User: How can an antibody grip a protein surface rich in charged and polar side chains, which water already solvates well? The target is a cupin domain protein from Eubacteriales.

Target sequence: MYKYAGKILDLPLDTENNFIENSEKRIVFGPNGRFWDNNVMRSFTLHPMVKSVVHSHKWSHLMICLYGQGQFVVGDDVVDVEQGVWAYIPPDVPHYFVNHSEDKDFTFLCIVPPEGEVNPLQPL

Starting antibody Fv: VH: QVQLVQSGAEVKKPGSSVKVSCKASGYNGVFNLISWVRQAPGQGLEYLGYIDLDNGNTNYNEKFKGRVTITADKSTSTAYMELSSLRSEDTAVYYCARGVLLLKRITLLKVWGQGTMVTVSS VL: DVVMTQSPLSLPVTLGQPASISCRSSQSLLDSNGDTYLNWFQQRPGQSPRRLIYKVSKRDSGVPDRFSGSGSGTDFTLKISRVEAEDVGVYYCMQNLQYPPTFGQGTKLEIK

Folding the sequences together gives this model.
């Protein structure tokens, strides 16, 4: 079997740097043996009815929805999200993510620079 | 648990306006759409419009556009529906209901206010 | 606006017997995402409406399993397997595929 391929859901859960309750976070690519030294690609799965805490920071996000439906709320803008929708979240803009579904998970990729792979409530 | 508590019954004269409040308690920031629905005596349900409590965005059923105004106070988690130029046909119970707007669809959830009777008579 | 038509409008039922309510929409409620946006509400005498079922067949939490929904496209059914006294009230179907959401006329369920 080829060892540098696999399913995202088979990757380890990251429970130490996941600030979203009732969600799953996984590092897909990034430093520390994940084939990408200059960025971190995270997978977030928000379970039904989950809303993340509003936050802002000095790094940006690149967002791509893989499964389900939900919203990315960026400043005063609300982006309806379904599979294949992308979004750019600029630095210093308040934002949060919401799964409004009563019965389906909402899964998206989030790419940040390595300094963005911290708990935003407990910066190093 | 989220609860919606509405203001009390109103009796109004034709040509006046009414403002009904809907306070969300137990709200934790999830699913902040408040929709308004009315029910004339012995009749079915009719959708009026919504407000998103998070961002203030509104939309109105075109049948009522120009007469209905929906506002909110984020600090108290309270939505308001004002209906102007009242007619006897506006006599109804007015409900608020919790909802979600996603991909241009309105989902009405299971949580509804107790209703506010508005009677329009001379 | 999508027109929702219910039948019957009045449904007397013997306690403990099944009840069935039909709802028809003027156009398909199937979305390209594979979901069908049809809901059922119950309004007990003197109370606010309460959602029982969403997406045709999914029961809300706390709704007894004697309530079931079925159907597709434009034709939908709410069934109560054994009517209990607390089931008295008016039942509405509602579509939320297109704005504005629209309701059927209601079906008044009574114990005879």
């Amino acid at each position: 079997m080829y060892k540098y391929a696999g399913k995202i859901l088979d990757l380890p859960l990251d429970t130490e740097n996941n600030f979203i309750e009732n969600s799953e976070k996984r590092i897909v690519f990034g430093p520390n043996g994940r084939f990408w030294d200059n960025n971190v690609m995270r997978s977030f799965t928000l379970h039904p009815m989950v809303k993340s805490v509003v936050h802002s920071h000095k790094w940006s996000h690149l967002m791509i929805c893989l499964y389900g439906q939900g919203q990315f709320v960026v400043g005063d803008d609300v982006v309806d999200v379904e599979q294949g929708v992308w979004a750019y979240i600029p630095p210093d803009v308040p934002h949060y993510f919401v799964n409004h579904s009563e019965d389906k998970d909402f899964t998206f990729l989030c790419i940040v620079p390595p300094e963005g792979e911290v708990n935003p409530l407990q910066p190093l | 648990q989220v609860q919606l508590v509405q203001s009390g019954a109103e009796v109004k004269k034709p040509g006046s306006s009414v403002k009904v409040s809907c306070k969300a308690s137990g709200y934790n920031g999830v699913f902040n759409l408040i929709s308004w629905v009315r029910q004339a005596p012995g009749q079915g349900l009719e959708y009026l419009g919504y407000i998103d409590l998070d961002n203030g965005n509104t939309n109105y059923n075109e049948k009522f556009k120009g007469r209905v105004t929906i506002t909110a106070d984020k600090s108290t988690s309270t939505a308001y529906m004002e209906l102007s130029s009242l007619r006897s046909e506006d006599t109804a119970v007015y409900y608020c209901a919790r909802g979600v707007l996603l991909l241009k669809r309105i989902t009405l959830l299971k949580v509804w206010g107790q209703g506010t009777m508005v009677t329009v008579s001379s | 606006d999508v027109v929702m038509t219910q039948s019957p409008l009045s449904l007397p039922v013997t306690l403990g017997q099944p009840a069935s309510i039909s709802c028809r929409s003027s156009q398909s409620l199937l979305d390209s995402n594979g979901d069908t946006y049809l809901n059922w509400f119950q309004q007990r005498p003197g109370q606010s409406p309460r959602r029982l079922i969403y997406k045709v067949s999914k029961r809300d939490s706390g709704v007894p399993d004697r309530f079931s929904g079925s159907g597709s496209g434009t034709d939908f059914t709410l069934k109560i397997s054994r009517v209990e006294a607390e089931d008295v009230g008016v039942y509405y179907c509602m579509q939320n595929l297109q704005y504005p959401p629209t309701f059927g006329q209601g079906t008044k369920l009574e114990i005879k």

Model: It has to repay the cost of displacing that water with well-placed polar partners and close packing. All structures and outcomes here are computed, and none is measured. Residues are numbered sequentially along each chain, not by an antibody convention.

User: How does heavy-chain Gly29Leu/light-chain Asn33Asp compare with the starting design in affinity?

Model: It is predicted to far outperform the start, and becomes the running best. The starting design has no reliable placement on the target. Now heavy-chain Leu29, in CDR-H1, makes a backbone hydrogen bond to target Lys51, while light-chain Asp33, in CDR-L1, rests against target Gln69 and hydrogen-bonds to it. A carboxylate is a good acceptor for a glutamine amide, but neither mutation can be credited alone.

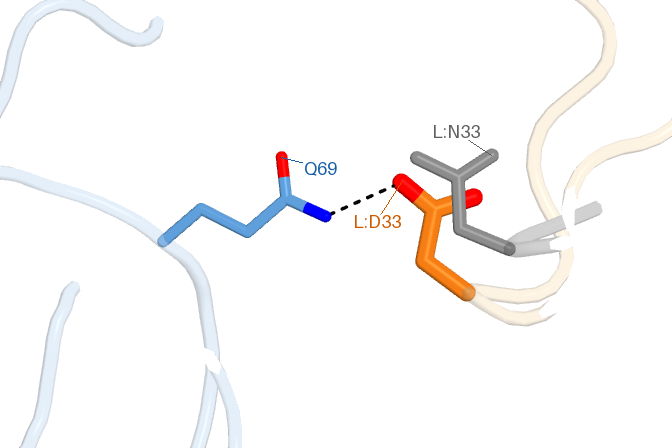
Light-chain Asn33Asp is shown with target Gln69, with the old side chain gray, the new one orange and the target blue. These views use one predicted model apiece and draw its polar contacts as dashes; a bond that most other predictions lack is treated as absent in the text.

User: State how heavy-chain Leu103Ile alters the interaction.

Model: The predicted interaction is diminished. This CDR-H3 leucine lies against target Gln69, Asp80 and Glu82. Isoleucine keeps the packing and backbone hydrogen bond with Asp80 but loses the others. Light-chain Asp33 also loses its hydrogen bond, although new bonds form to target Lys51. Branching nearer the backbone probably fits this surface less well.

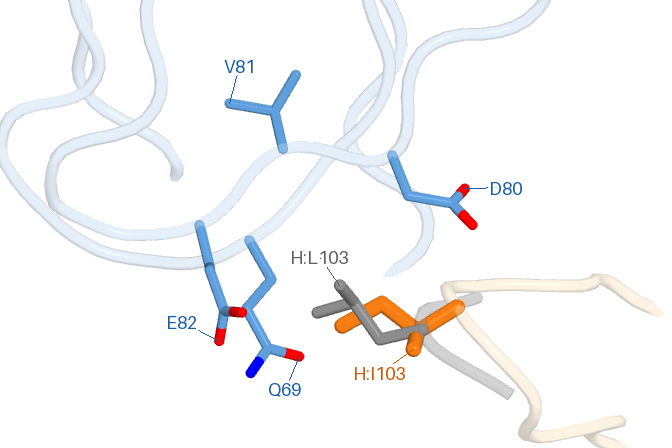
Heavy-chain Leu103Ile is shown with target Gln69, Asp80, Val81 and Glu82.

User: Is light-chain Asp35Arg likely to make the binder stickier?

Model: No, it is predicted to be far less sticky. The CDR-L1 aspartate forms a salt bridge with target Lys104, and with arginine no dependable binding arrangement emerges. Placing a positive charge opposite the lysine plausibly turns attraction into repulsion.

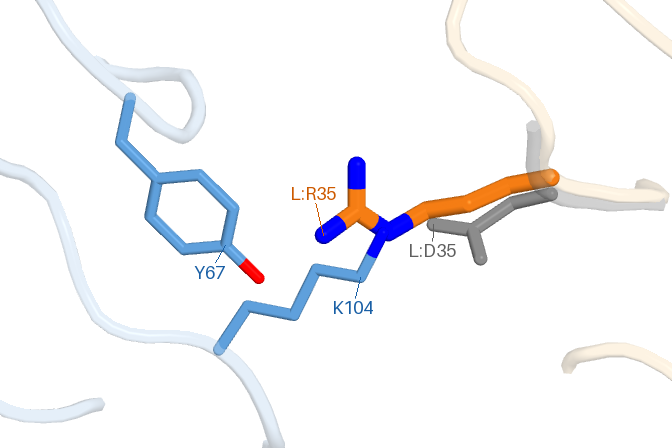
Light-chain Asp35Arg is laid onto the earlier design's pose, with target Tyr67 and Lys104.

User: Does heavy-chain Leu102Asn/Lys104Phe bring stronger binding than the running best?

Model: No, modelled binding weakens greatly, and the antibody's placement becomes uncertain. In CDR-H3, Leu102 covers target Gln69, Gly70, Gln71 and Asp80, whereas heavy-chain Lys104 only grazes Asp80. Asparagine may sacrifice nonpolar packing, and phenylalanine removes a positive charge near an acid. This trial cannot separate those effects.

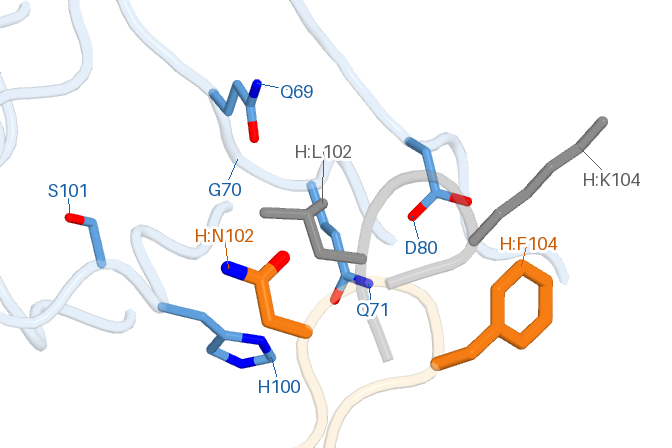
Heavy-chain Leu102Asn/Lys104Phe is shown with target Gln69, Gly70, Gln71, Asp80, His100 and Ser101.

User: How does heavy-chain Leu29Ala/light-chain Tyr99Trp compare with the running best?

Model: Its predicted affinity falls far short, with no trustworthy pose. Heavy-chain Leu29 bonds to target Lys51 through the backbone, which alanine could also do, and light-chain Tyr99, in CDR-L3, has no lasting target contact. The contacts do not explain the loss.

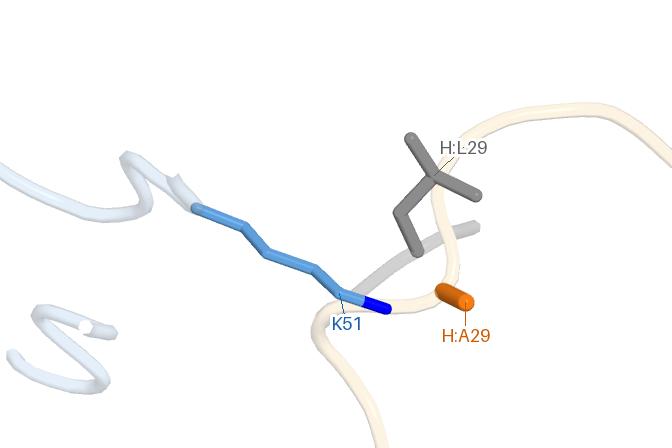
Heavy-chain Leu29Ala is shown with target Lys51.

User: What does light-chain Tyr54Leu do to the interaction?

Model: It diminishes the computed interaction. This framework tyrosine lies against the target loop residues Glu102 and Asp103, while leucine reaches only Glu102. Heavy-chain Leu102 also trades target Gln71 for His100. A broad, flat ring seems better able to span the loop.

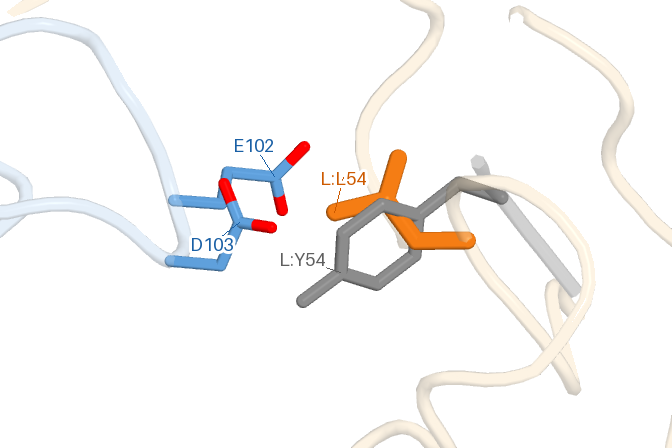
Light-chain Tyr54Leu is shown with target Glu102 and Asp103.

User: Is heavy-chain Val100Pro likely to give a stickier binder?

Model: No, a much less sticky one is expected. The CDR-H3 valine sits against target His100, and the proline variant cannot be placed reliably. Proline restricts the backbone and removes its amide hydrogen, which may distort the loop.

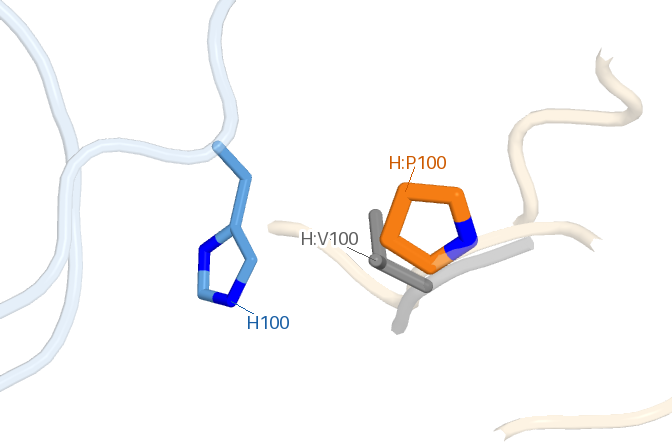
Heavy-chain Val100Pro is laid onto the earlier design's pose, with target His100.

User: Does heavy-chain Leu108Gly/Lys110Asp strengthen binding?

Model: Yes, stronger binding is predicted, and both mutations join the running best. Neither CDR-H3 position has a steady target contact beforehand. Gly108 still has none, and Asp110 sits near target Glu102, a normally unfavorable pairing of like charges. Elsewhere, heavy-chain Phe31 gains packing against that glutamate, while heavy-chain Leu102 leaves target Gln71. The loop may settle differently, but the direct contacts do not account for the gain.

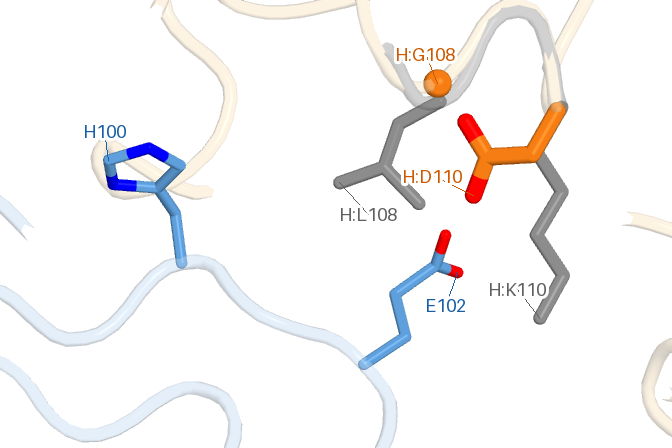
Heavy-chain Leu108Gly/Lys110Asp is shown with target His100 and Glu102.

User: How does heavy-chain Leu103Asn compare in affinity with this running best?

Model: It falls far short in the predictions. Asparagine hydrogen-bonds to target Gln69 but gives up leucine's packing against Gln69, Asp80 and Glu82, along with the backbone bond to Asp80. Neighboring heavy-chain Leu102 also leaves target Gln69 and Gly70. Even with a new salt bridge from heavy-chain Asp54 to target Lys51, the polar gains apparently cannot replace leucine's fit.

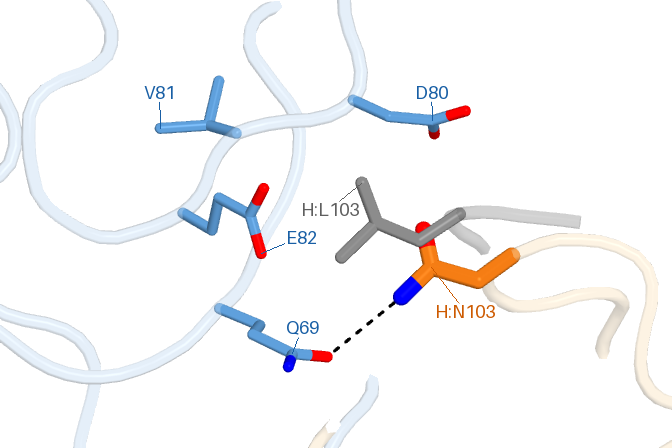
Heavy-chain Leu103Asn is shown with target Gln69, Asp80, Val81 and Glu82.

User: State how light-chain Asp33Thr/Asp35Tyr changes the interaction.

Model: The modelled interaction is sharply diminished, leaving no convincing complex. Light-chain Asp33 hydrogen-bonds to target Gln69, and light-chain Asp35 pairs with target Lys104. Threonine and tyrosine are both neutral, so losing the carboxylates is a plausible cause, though each mutation's share is unknown.

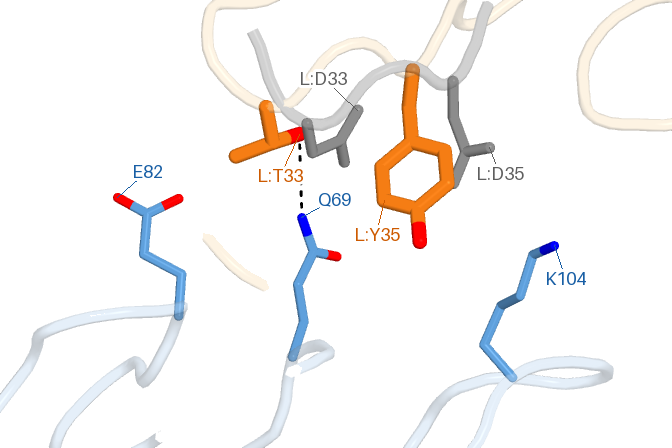
Light-chain Asp33Thr/Asp35Tyr is shown with target Gln69, Glu82 and Lys104.

User: Would heavy-chain Arg105Gly/light-chain Asp31Gly make the binder stickier?

Model: No, it is computed to be far less sticky, with no clear position on the target. Arg105, in CDR-H3, hydrogen-bonds to target Gln69, which Asp31, in CDR-L1, only brushes. Glycines remove both side chains and may also loosen both loops.

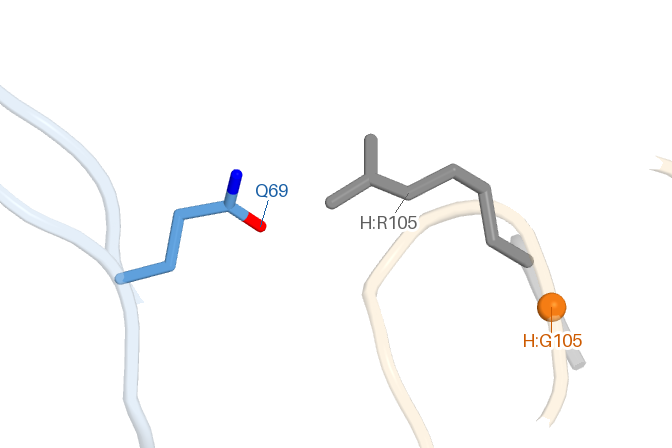
Heavy-chain Arg105Gly is shown with target Gln69.

User: Does heavy-chain Val100Ala bring about stronger binding?

Model: Yes, predicted binding is stronger, and the mutation is carried forward. Alanine rests against target His100 as valine does, while heavy-chain Leu29 loses packing against target Lys51. No new contact explains the gain. A smaller side chain may ease crowding without constraining the backbone as proline does.

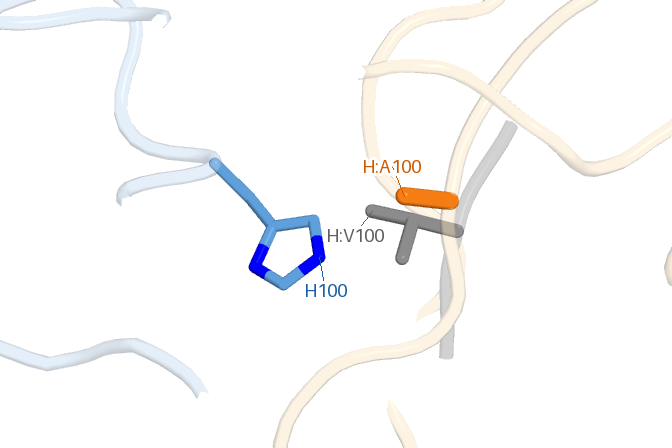
Heavy-chain Val100Ala is shown with target His100.

User: How does heavy-chain Leu29Ser compare with the running best?

Model: It matches closely in predicted affinity, so leucine stays. In this design, either residue only skims target Lys51, which suggests that a large nonpolar side chain adds little here.

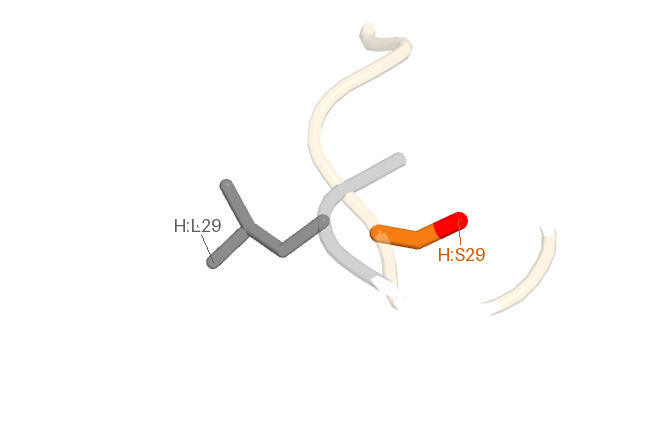
Heavy-chain Leu29Ser is shown, with no target residue close enough to draw.

User: How does light-chain Tyr99Trp alone alter the interaction?

Model: It leaves the computed interaction about the same, and tyrosine stays. Neither ring touches the target consistently. This does not prove that heavy-chain Leu29Ala causes the earlier paired loss, because the background has changed and serine is tolerated at that position.

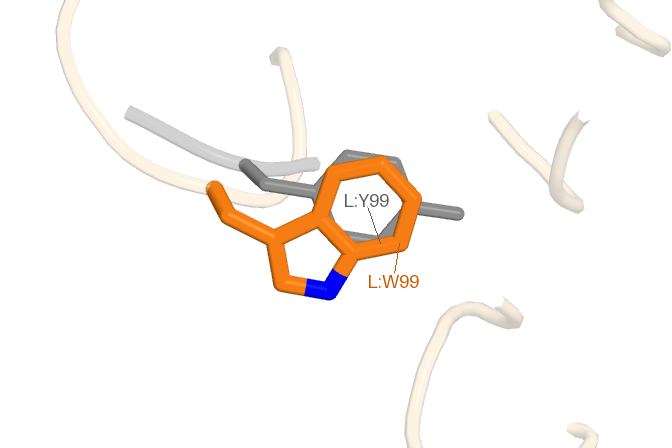
Light-chain Tyr99Trp is shown, with no target residue near enough to draw.

User: Is heavy-chain Val30Trp/Arg105His likely to make the binder stickier?

Model: No, it is expected to be much less sticky. Val30, in CDR-H1, nestles against target Met49, Val98 and His100, whereas tryptophan keeps only Met49. Histidine loses arginine's hydrogen bond to target Gln69. Contacts appear elsewhere with target Tyr96 and His100, but heavy-chain Leu103 and light-chain Asp33 lose their hydrogen bonds. Tryptophan may be too bulky, histidine too short, or both.

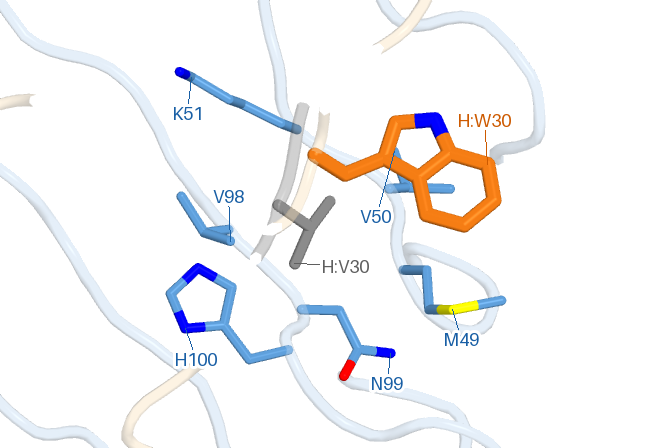
Heavy-chain Val30Trp is shown with target Met49, Val50, Lys51, Val98, Asn99 and His100.

User: Does light-chain Tyr54Phe give stronger binding?

Model: No, predicted binding roughly matches the running best, which keeps tyrosine. Phenylalanine preserves the packing against target Glu102 and Asp103. Taken with the leucine result, this suggests that the ring matters and the hydroxyl is dispensable.

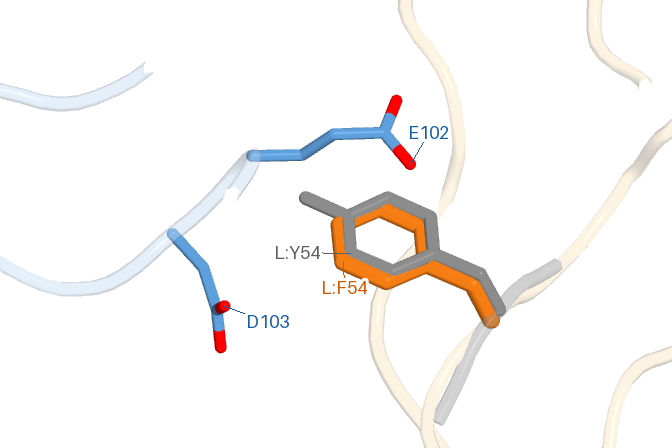
Light-chain Tyr54Phe is shown with target Glu102 and Asp103.

User: Which design is best overall?

Model: It carries heavy-chain Gly29Leu/Val100Ala/Leu108Gly/Lys110Asp and light-chain Asn33Asp. It is predicted to bind far better than the start, with a confidently modelled interface.

Final design: VH: QVQLVQSGAEVKKPGSSVKVSCKASGYNLVFNLISWVRQAPGQGLEYLGYIDLDNGNTNYNEKFKGRVTITADKSTSTAYMELSSLRSEDTAVYYCARGALLLKRITGLDVWGQGTMVTVSS VL: DVVMTQSPLSLPVTLGQPASISCRSSQSLLDSDGDTYLNWFQQRPGQSPRRLIYKVSKRDSGVPDRFSGSGSGTDFTLKISRVEAEDVGVYYCMQNLQYPPTFGQGTKLEIK

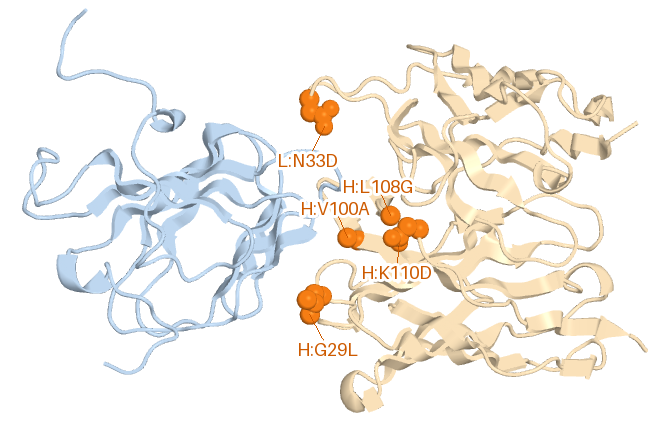
The whole final complex is shown with the target pale blue, the binder pale orange and the side chains that differ from the start as orange spheres.

User: What does this target want from a binder?

Model: The predictions favor a CDR-H3 that lies along target Gln69 to Gln71 and Asp80 to Glu82, with backbone hydrogen bonds from heavy-chain Leu101 and Leu103 and packing from Leu102 and Leu103. Even on this polar surface, leucine at heavy-chain 103 beats both isoleucine and asparagine. Near target His100, they favor compact side chains: heavy-chain Ala100 and, less certainly, Val30.

Around that core, target Gln69 takes hydrogen bonds from heavy-chain Arg105 and light-chain Asp33, though both are changed only in paired mutations. The target's charged loop is met by light-chain residues: Asp35 opposite target Lys104, Arg51 opposite target Glu102, Lys55 and Lys58 opposite target Asp103, and an aromatic ring at position 54. The basic light-chain residues are supported by modelled contacts alone.

The predictions argue against proline at heavy-chain 100, a positive charge at light-chain 35, and combinations that strip away the CDR-H3 packing or the partners of target Gln69. They also favor heavy-chain Gly108 with Asp110, a pair whose benefit would be missed by judging direct contacts alone.